Mutating a minibinder against a single-stranded DNA-binding protein

The target was a single-stranded DNA-binding protein from Eubacteriales.

Target sequence, possibly one domain of the protein: MNNCVMVGRLTKDIDFKVNGENMTAKFTIAVNRDFKNKNGQYDADFINCTAFGKRAETISKYFTKGQQVCVKGPWRTGSYNAQDGTKRYTNELLVEGFTFIGGQSNGNNSSYGENNVS

Starting minibinder: GPEEREKAMIRRRMKQLNNQILRIYRRRGLRDDMPQARQIFAKAMRSNDLEELRLAGEMFEMRLALARAQ

Predicted complex (target, then binder):
């Protein structure tokens, strides 16, 4: 069984490419860890994701940097030959399901702003 | 025709899904990210591309499942 489900925020706008009939969307989500490191900060895991075809096009139309999304699909390893002839290895989540998250970390009007005094 | 009926069915289902999601969030005292959710929903509802609508429907089905699971 190979099935991952992850919730995170888009780190950049989606890299959408069309090459002939092939459509791909490549993106990375930042998944915050739920504990603080030694410096009192939450580290993030960065998860590379790839979608193909109509799903890639649809995702790219609707979503931009910073949006919180949920992705699901198998963890996929692979390799390709670079232009210099060396073999390169890849790790990514192949997107078979994609949606967006609401109802939680809407911190824009976060409860209490620290910048309320001159 | 059959494609137009399917598009209408997907749009109706998406409205139902959106309402159910909002009710779950309200009952839990959670704030929905309403501006972004409204924008995505509106974009999907304006689509006349059947495959795009099917994928949008899938997104909202998955969103409901996540809302139920917390």
């Amino acid at each position: 069984m190979n099935n991952c489900v992850m919730v995170g925020r888009l780190t950049k706008d989606i890299d959408f490419k069309v090459n002939g009939e092939n459509m791909t969307a490549k993106f990375t989500i930042a998944v915050n860890r739920d504990f603080k490191n030694k410096n009192g900060q939450y580290d993030a895991d960065f998860i590379n994701c790839t979608a193909f075809g109509k799903r890639a096009e649809t995702i790219s139309k609707y979503f931009t940097k910073g949006q919180q999304v949920c992705v699901k699909g198998p963890w996929r390893t692979g390799s390709y030959n670079a232009q210099d002839g060396t073999k390169r290895y890849t790790n990514e989540l192949l997107v078979e399901g994609f949606t967006f998250i609401g109802g939680q970390s809407n911190g824009n009007n976060s409860s209490y702003g620290e910048n309320n005094v001159s | 025709g059959p494609e137009e009926r399917e598009k209408a069915m997907i749009r109706r289902r998406m409205k139902q899904l959106n309402n159910q999601i909002l009710r779950i969030y309200r009952r839990r005292g959670l704030r929905d990210d309403m501006p972004q959710a409204r924008q995505i929903f509106a974009k999907a509802m304006r689509s006349n591309d059947l495959e795009e609508l099917r994928l949008a429907g899938e997104m909202f089905e998955m969103r409901l499942a996540l809302a139920r699971a917390q």

Binding was never measured, and every structure and outcome described here is a computed prediction.

Round 1. With valine in place of Ala37 in the binder's second helix, predicted affinity increased greatly. Both side chains lay against target Phe100, but the branched valine probably covered the aromatic ring better than alanine's methyl group. Elsewhere, binder Arg63 gained a hydrogen bond to the backbone of that phenylalanine. This design became the incumbent, the best so far and the basis for further mutation.

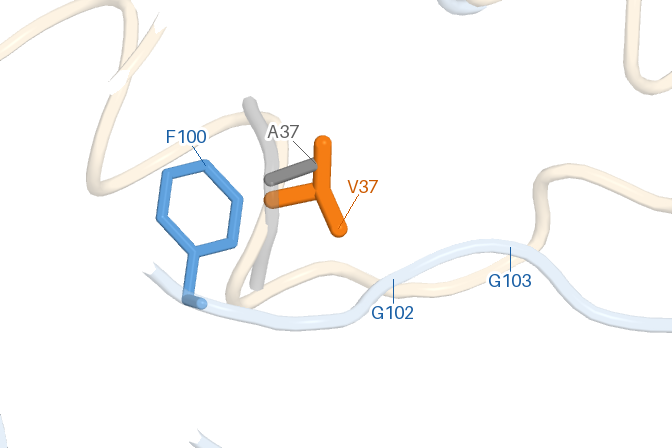
Valine (orange) in place of Ala37 (gray), with target Phe100, Gly102 and Gly103 (blue) and the old binder overlaid on the new pose. Each close-up shows one of several predicted models, with close polar atoms joined by dashes; only those that persist from model to model count as bonds in the text.

Round 2. Methionine in place of Val37 made predicted affinity much lower, and valine stayed. Methionine still reached target Phe100, but the binder shifted, and its Tyr25 and Leu30 lost contacts with the target loop at Gly103 to Ser105. Position 37 seemed to suit a compact hydrophobic group, larger than alanine but shorter than methionine.

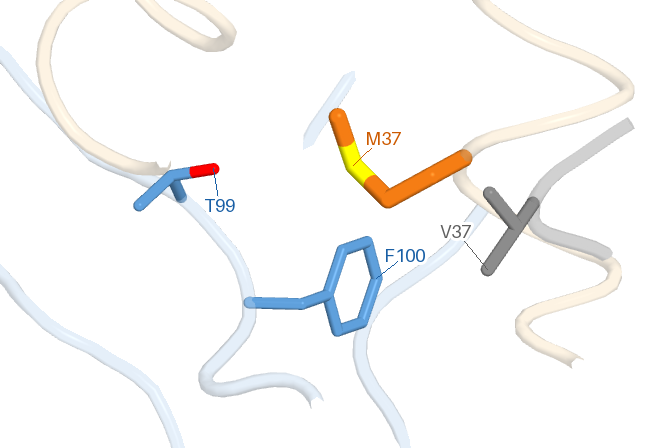
Methionine in place of Val37, with target Thr99 and Phe100 and the old binder overlaid on the new pose.

Round 3. Glutamine was put in place of Lys43 in the second helix, and the modelled interface deteriorated sharply. Lysine had rested against target Lys61 and Tyr62 and donated a hydrogen bond to the Lys61 backbone. Glutamine, perhaps too short to do the same, made no lasting contact. The pose shifted, separating binder Ile40 from target Phe63, and the mutation was dropped.

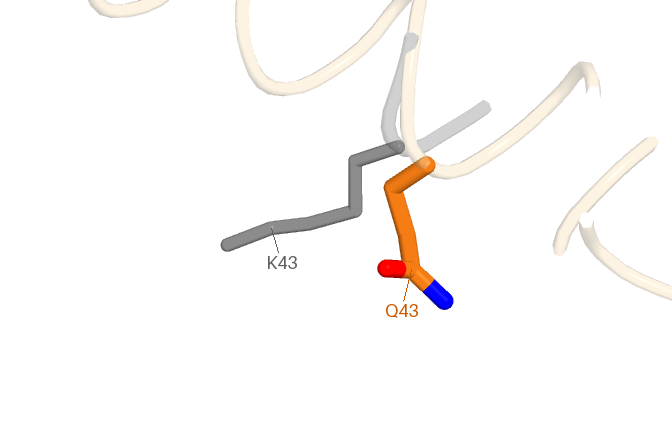
Glutamine in place of Lys43, with the old binder overlaid on the new pose and no target residue near enough to draw.

Round 4. Serine in place of Arg38, also in the second helix, caused a large decrease in predicted affinity and was discarded. Arginine had only grazed target Asn116, and serine held no contact, so the direct interactions did not explain the loss. The binder did move, and its Tyr25 lost a hydrogen bond to the backbone of target Gly102, which suggested an indirect effect.

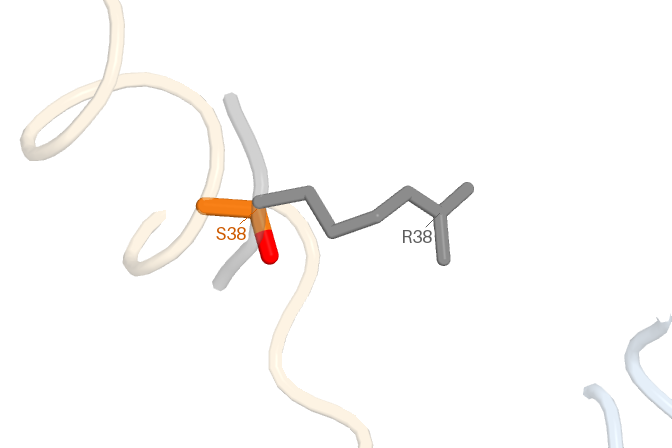
Serine in place of Arg38, with the old binder overlaid on the new pose and no target residue near enough to draw.

Round 5. With valine in place of Ala56 in the third helix, the modelled interface improved. Alanine had made no consistent contact, whereas valine reached target Tyr62. Covering more of this ring apparently outweighed losses elsewhere, including the salt bridge from binder Glu58 to target Arg55. The new incumbent carried both Val37 and Val56.

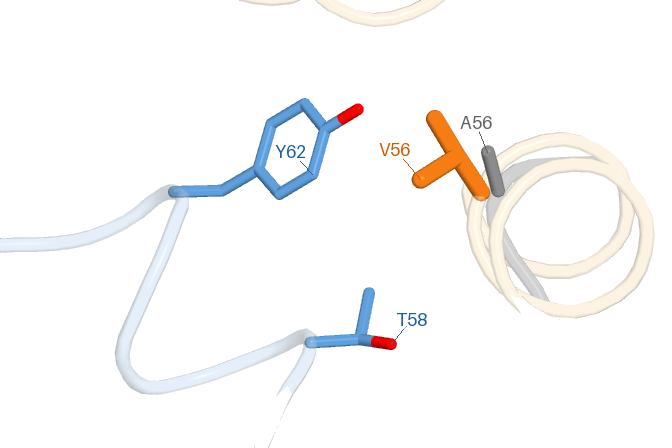
Valine in place of Ala56, with target Thr58 and Tyr62.

Round 6. Leucine in place of Phe41 in the second helix left predicted affinity about the same. Neither residue engaged the target steadily, and exchanging one hydrophobic group for another probably disturbed little. The incumbent was retained.

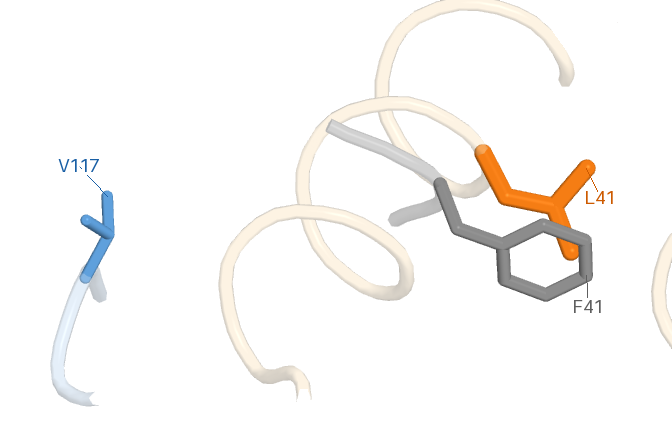
Leucine in place of Phe41, with target Val117.

Round 7. When alanine stood in place of Met34 in the second helix, predicted affinity hardly moved. Methionine had brushed target Asn115, and alanine was just as lightly in touch with target Gln104. Binder Tyr25 lost its hydrogen bond to target Gly102 at no evident net cost. The mutation was not kept.

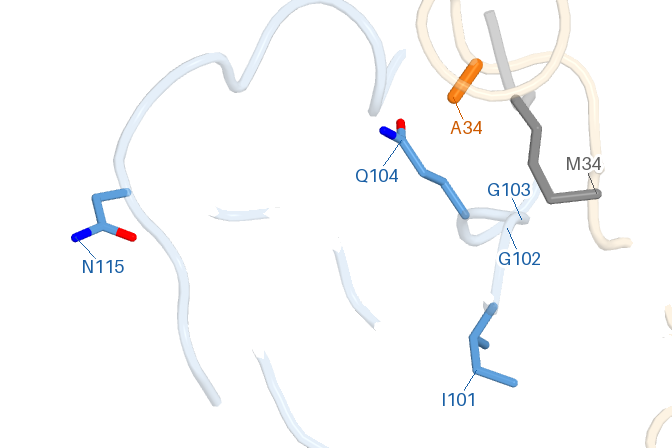
Alanine in place of Met34, with target Ile101 to Gln104 and Asn115.

Round 8. Leucine went in place of Glu52 in the third helix, and predicted affinity was far lower. Glutamate had formed a salt bridge with target Lys61 and a hydrogen bond with target Tyr62, neither of which a hydrocarbon side chain can supply. Their loss was a plausible cause, although the variant could not be placed reliably on the target, leaving its contacts unknown. Glutamate stayed.

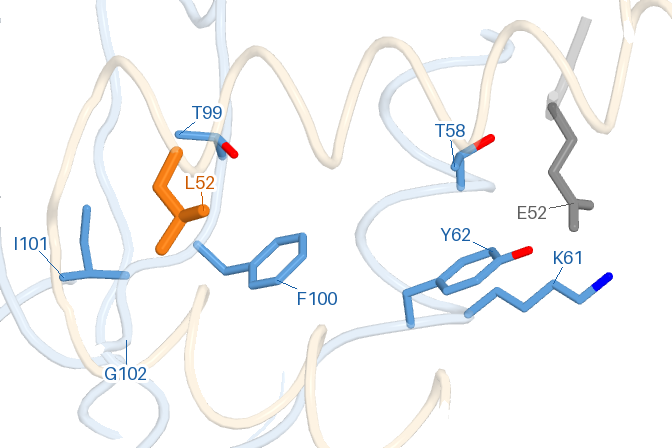
Leucine in place of Glu52, overlaid on the earlier design's pose, with target residues including Thr58, Lys61 and Tyr62.

Round 9. With aspartate in place of Met59 in the third helix, the modelled interface deteriorated severely. Methionine had nestled against target Phe63, Phe98 and Thr99, with a backbone hydrogen bond to the threonine. Aspartate only skimmed the rings, and the binder adopted a different pose. A short, charged side chain is costly to remove from water and probably suited this hydrophobic patch poorly. The incumbent stood.

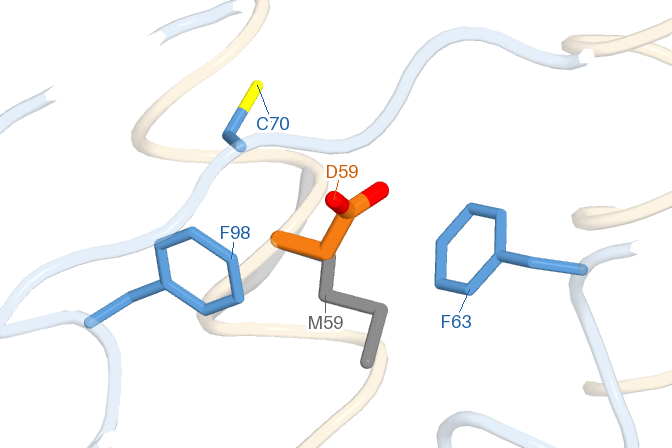
Aspartate in place of Met59, with target Phe63, Cys70 and Phe98 and the old binder overlaid on the new pose.

Round 10. Asparagine in place of Asp33 in the second helix made no appreciable difference to predicted affinity. Aspartate had only a glancing contact with target Gln104. Asparagine settled against target Gly102 and Gly103 while binder Tyr25 lost its hold on them, so gain and loss may have cancelled. Aspartate was retained.

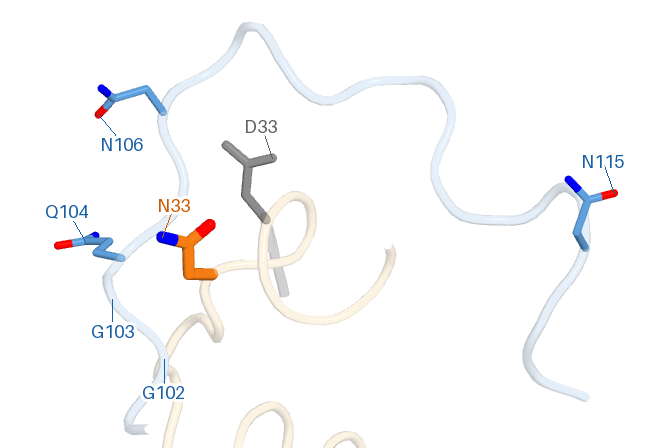
Asparagine in place of Asp33, with target Gly102 to Gln104, Asn106 and Asn115.

Round 11. Tyrosine was tried in place of Leu22 in the first helix, and predicted affinity was essentially unchanged. Like leucine, the larger ring found no stable partner on the target, and it was not carried forward.

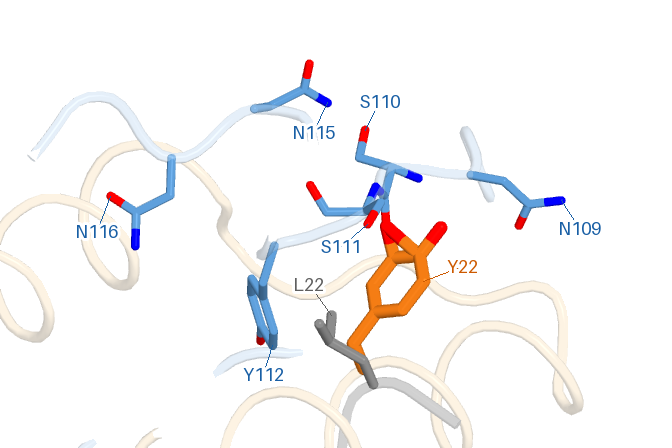
Tyrosine in place of Leu22, with target Asn109 to Tyr112, Asn115 and Asn116.

Round 12. Glycine in place of Arg63 in the third helix gave higher predicted affinity. Arginine had lain along target Thr99 and Phe100 and hydrogen-bonded to the Phe100 backbone, whereas glycine scarcely reached either. The binder shifted, bringing its Ile21 against target Phe100 and its Asp33 against target Gly102, with a hydrogen bond to the neighbouring Gly103 backbone. Glycine usually destabilizes helices, but removing the long side chain may have allowed a better fit. Gly63 joined the two valines in the incumbent.

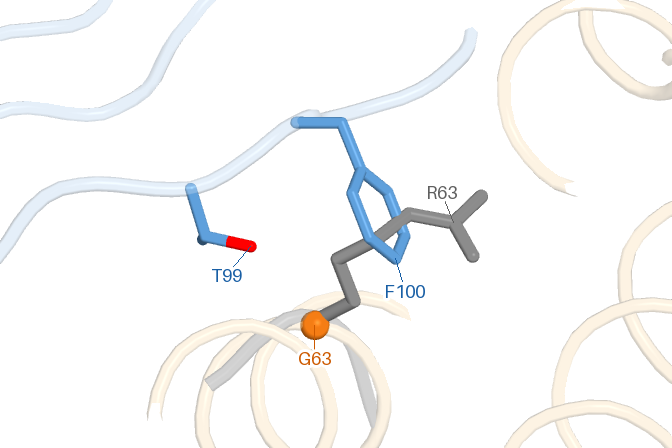
Glycine in place of Arg63, with target Thr99 and Phe100 and the old binder overlaid on the new pose.

Round 13. With glutamate in place of Asp33, predicted affinity stayed level. The longer acid remained against target Gly102 but lacked the hydrogen bond to the Gly103 backbone, suggesting that this bond contributed little. The incumbent was unchanged.

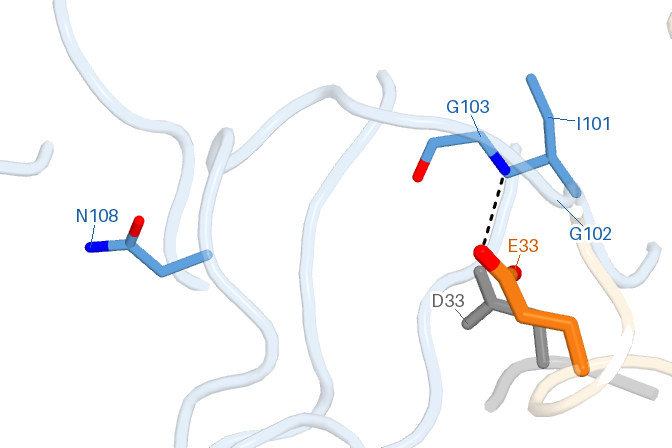
Glutamate in place of Asp33, with target Ile101 to Gly103 and Asn108.

Round 14. Lysine in place of Arg28 in the first helix left the modelled interface neither better nor worse. The positive charge was conserved, and neither side chain had a persistent target contact. Arginine stayed.

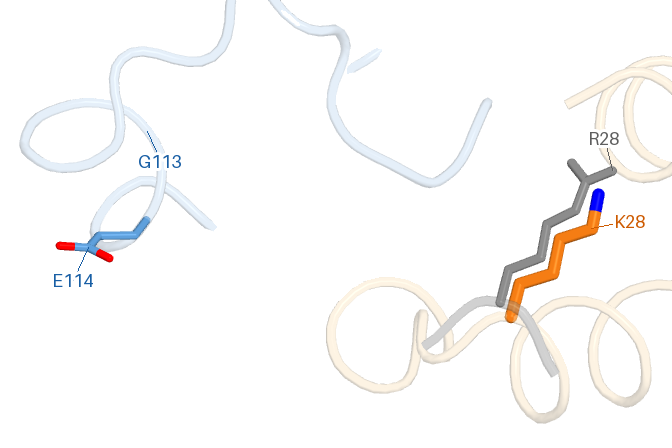
Lysine in place of Arg28, with target Gly113 and Glu114.

Round 15. Glutamine in place of Arg28 had little effect on predicted affinity and was not adopted. It too formed no lasting contact, so the charge at this position appeared unimportant to the interface.

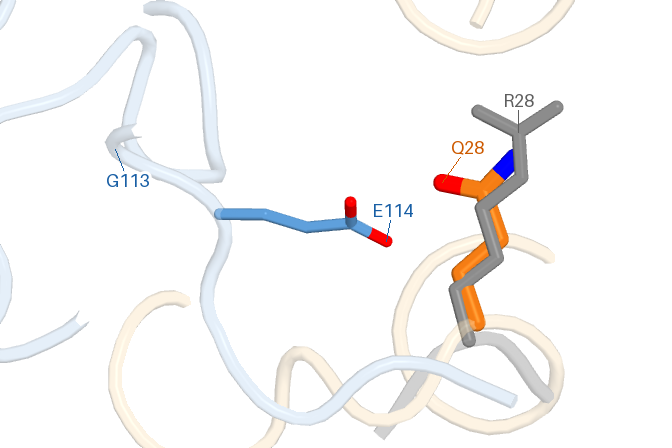
Glutamine in place of Arg28, with target Gly113 and Glu114.

Round 16. Glutamine went in place of Asp33, and predicted affinity remained similar. The neutral amide preserved both the contact with target Gly102 and the hydrogen bond to the Gly103 backbone. Together with rounds 10 and 13, this suggested that position 33 accepted polar residues of differing length and charge. The incumbent kept aspartate.

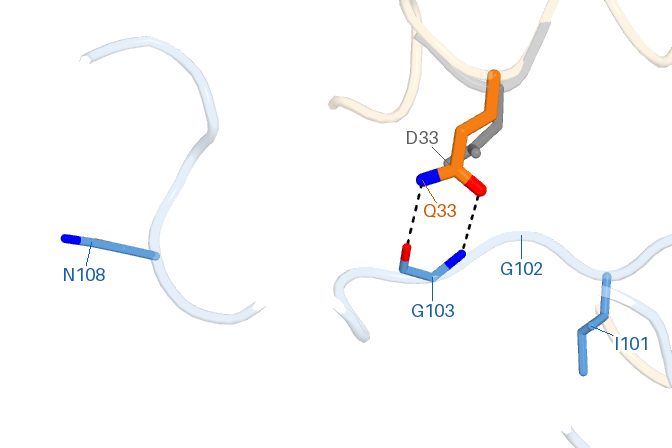
Glutamine in place of Asp33, with target Ile101 to Gly103 and Asn108.

Round 17. With tryptophan in place of Tyr25 in the first helix, predicted affinity was much as before. Tyrosine had touched target Gly102 and hydrogen-bonded to its backbone. Tryptophan gave up the bond but spread across target Phe100, Ile101 and Gly102, possibly an even trade. Tyrosine was retained.

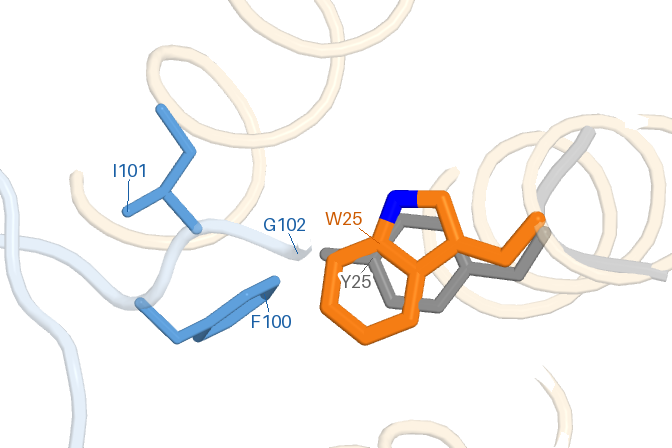
Tryptophan in place of Tyr25, with target Phe100, Ile101 and Gly102.

The best design overall was the incumbent from round 12, with valine in place of Ala37, valine in place of Ala56 and glycine in place of Arg63. Its predicted affinity was far higher than that of the starting design, and its interface was modelled with confidence.

Final minibinder: GPEEREKAMIRRRMKQLNNQILRIYRRRGLRDDMPQVRQIFAKAMRSNDLEELRLVGEMFEMGLALARAQ

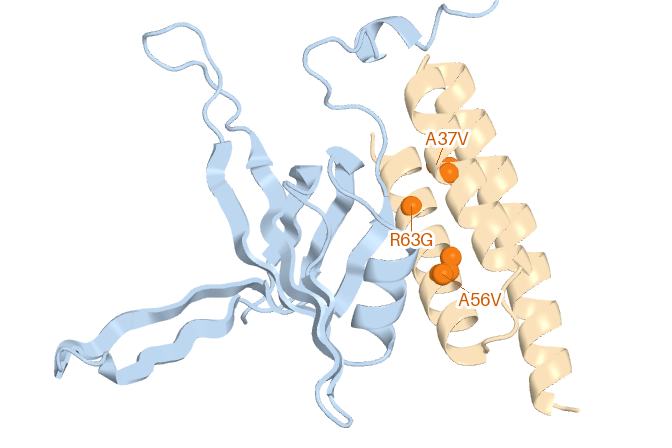
The final complex, with the target pale blue, the binder pale orange and the side chains that differ from the start as orange spheres.

The predictions favored a binder that covered the target's aromatic residues Tyr62, Phe63, Phe98 and Phe100 with hydrophobic side chains of suitable size. On the binder, that meant compact valines at 37 and 56 and a long, nonpolar methionine at 59, accompanied by Ile21, Ile40 and Phe60, which were never varied. Glycine was preferred to arginine at 63, perhaps because it left room near target Phe100. Around target Lys61 and Tyr62, the predictions favored charged partners capable of hydrogen bonding, namely binder Glu52 and Lys43.

The binder mutations to avoid, on these predictions, were a long methionine at 37, a charged aspartate at 59, a nonpolar leucine at 52, a shorter glutamine at 43 and, for unclear reasons, serine at 38. Binder positions 22, 25, 28, 33, 34 and 41 tolerated the substitutions tried but gained nothing from them.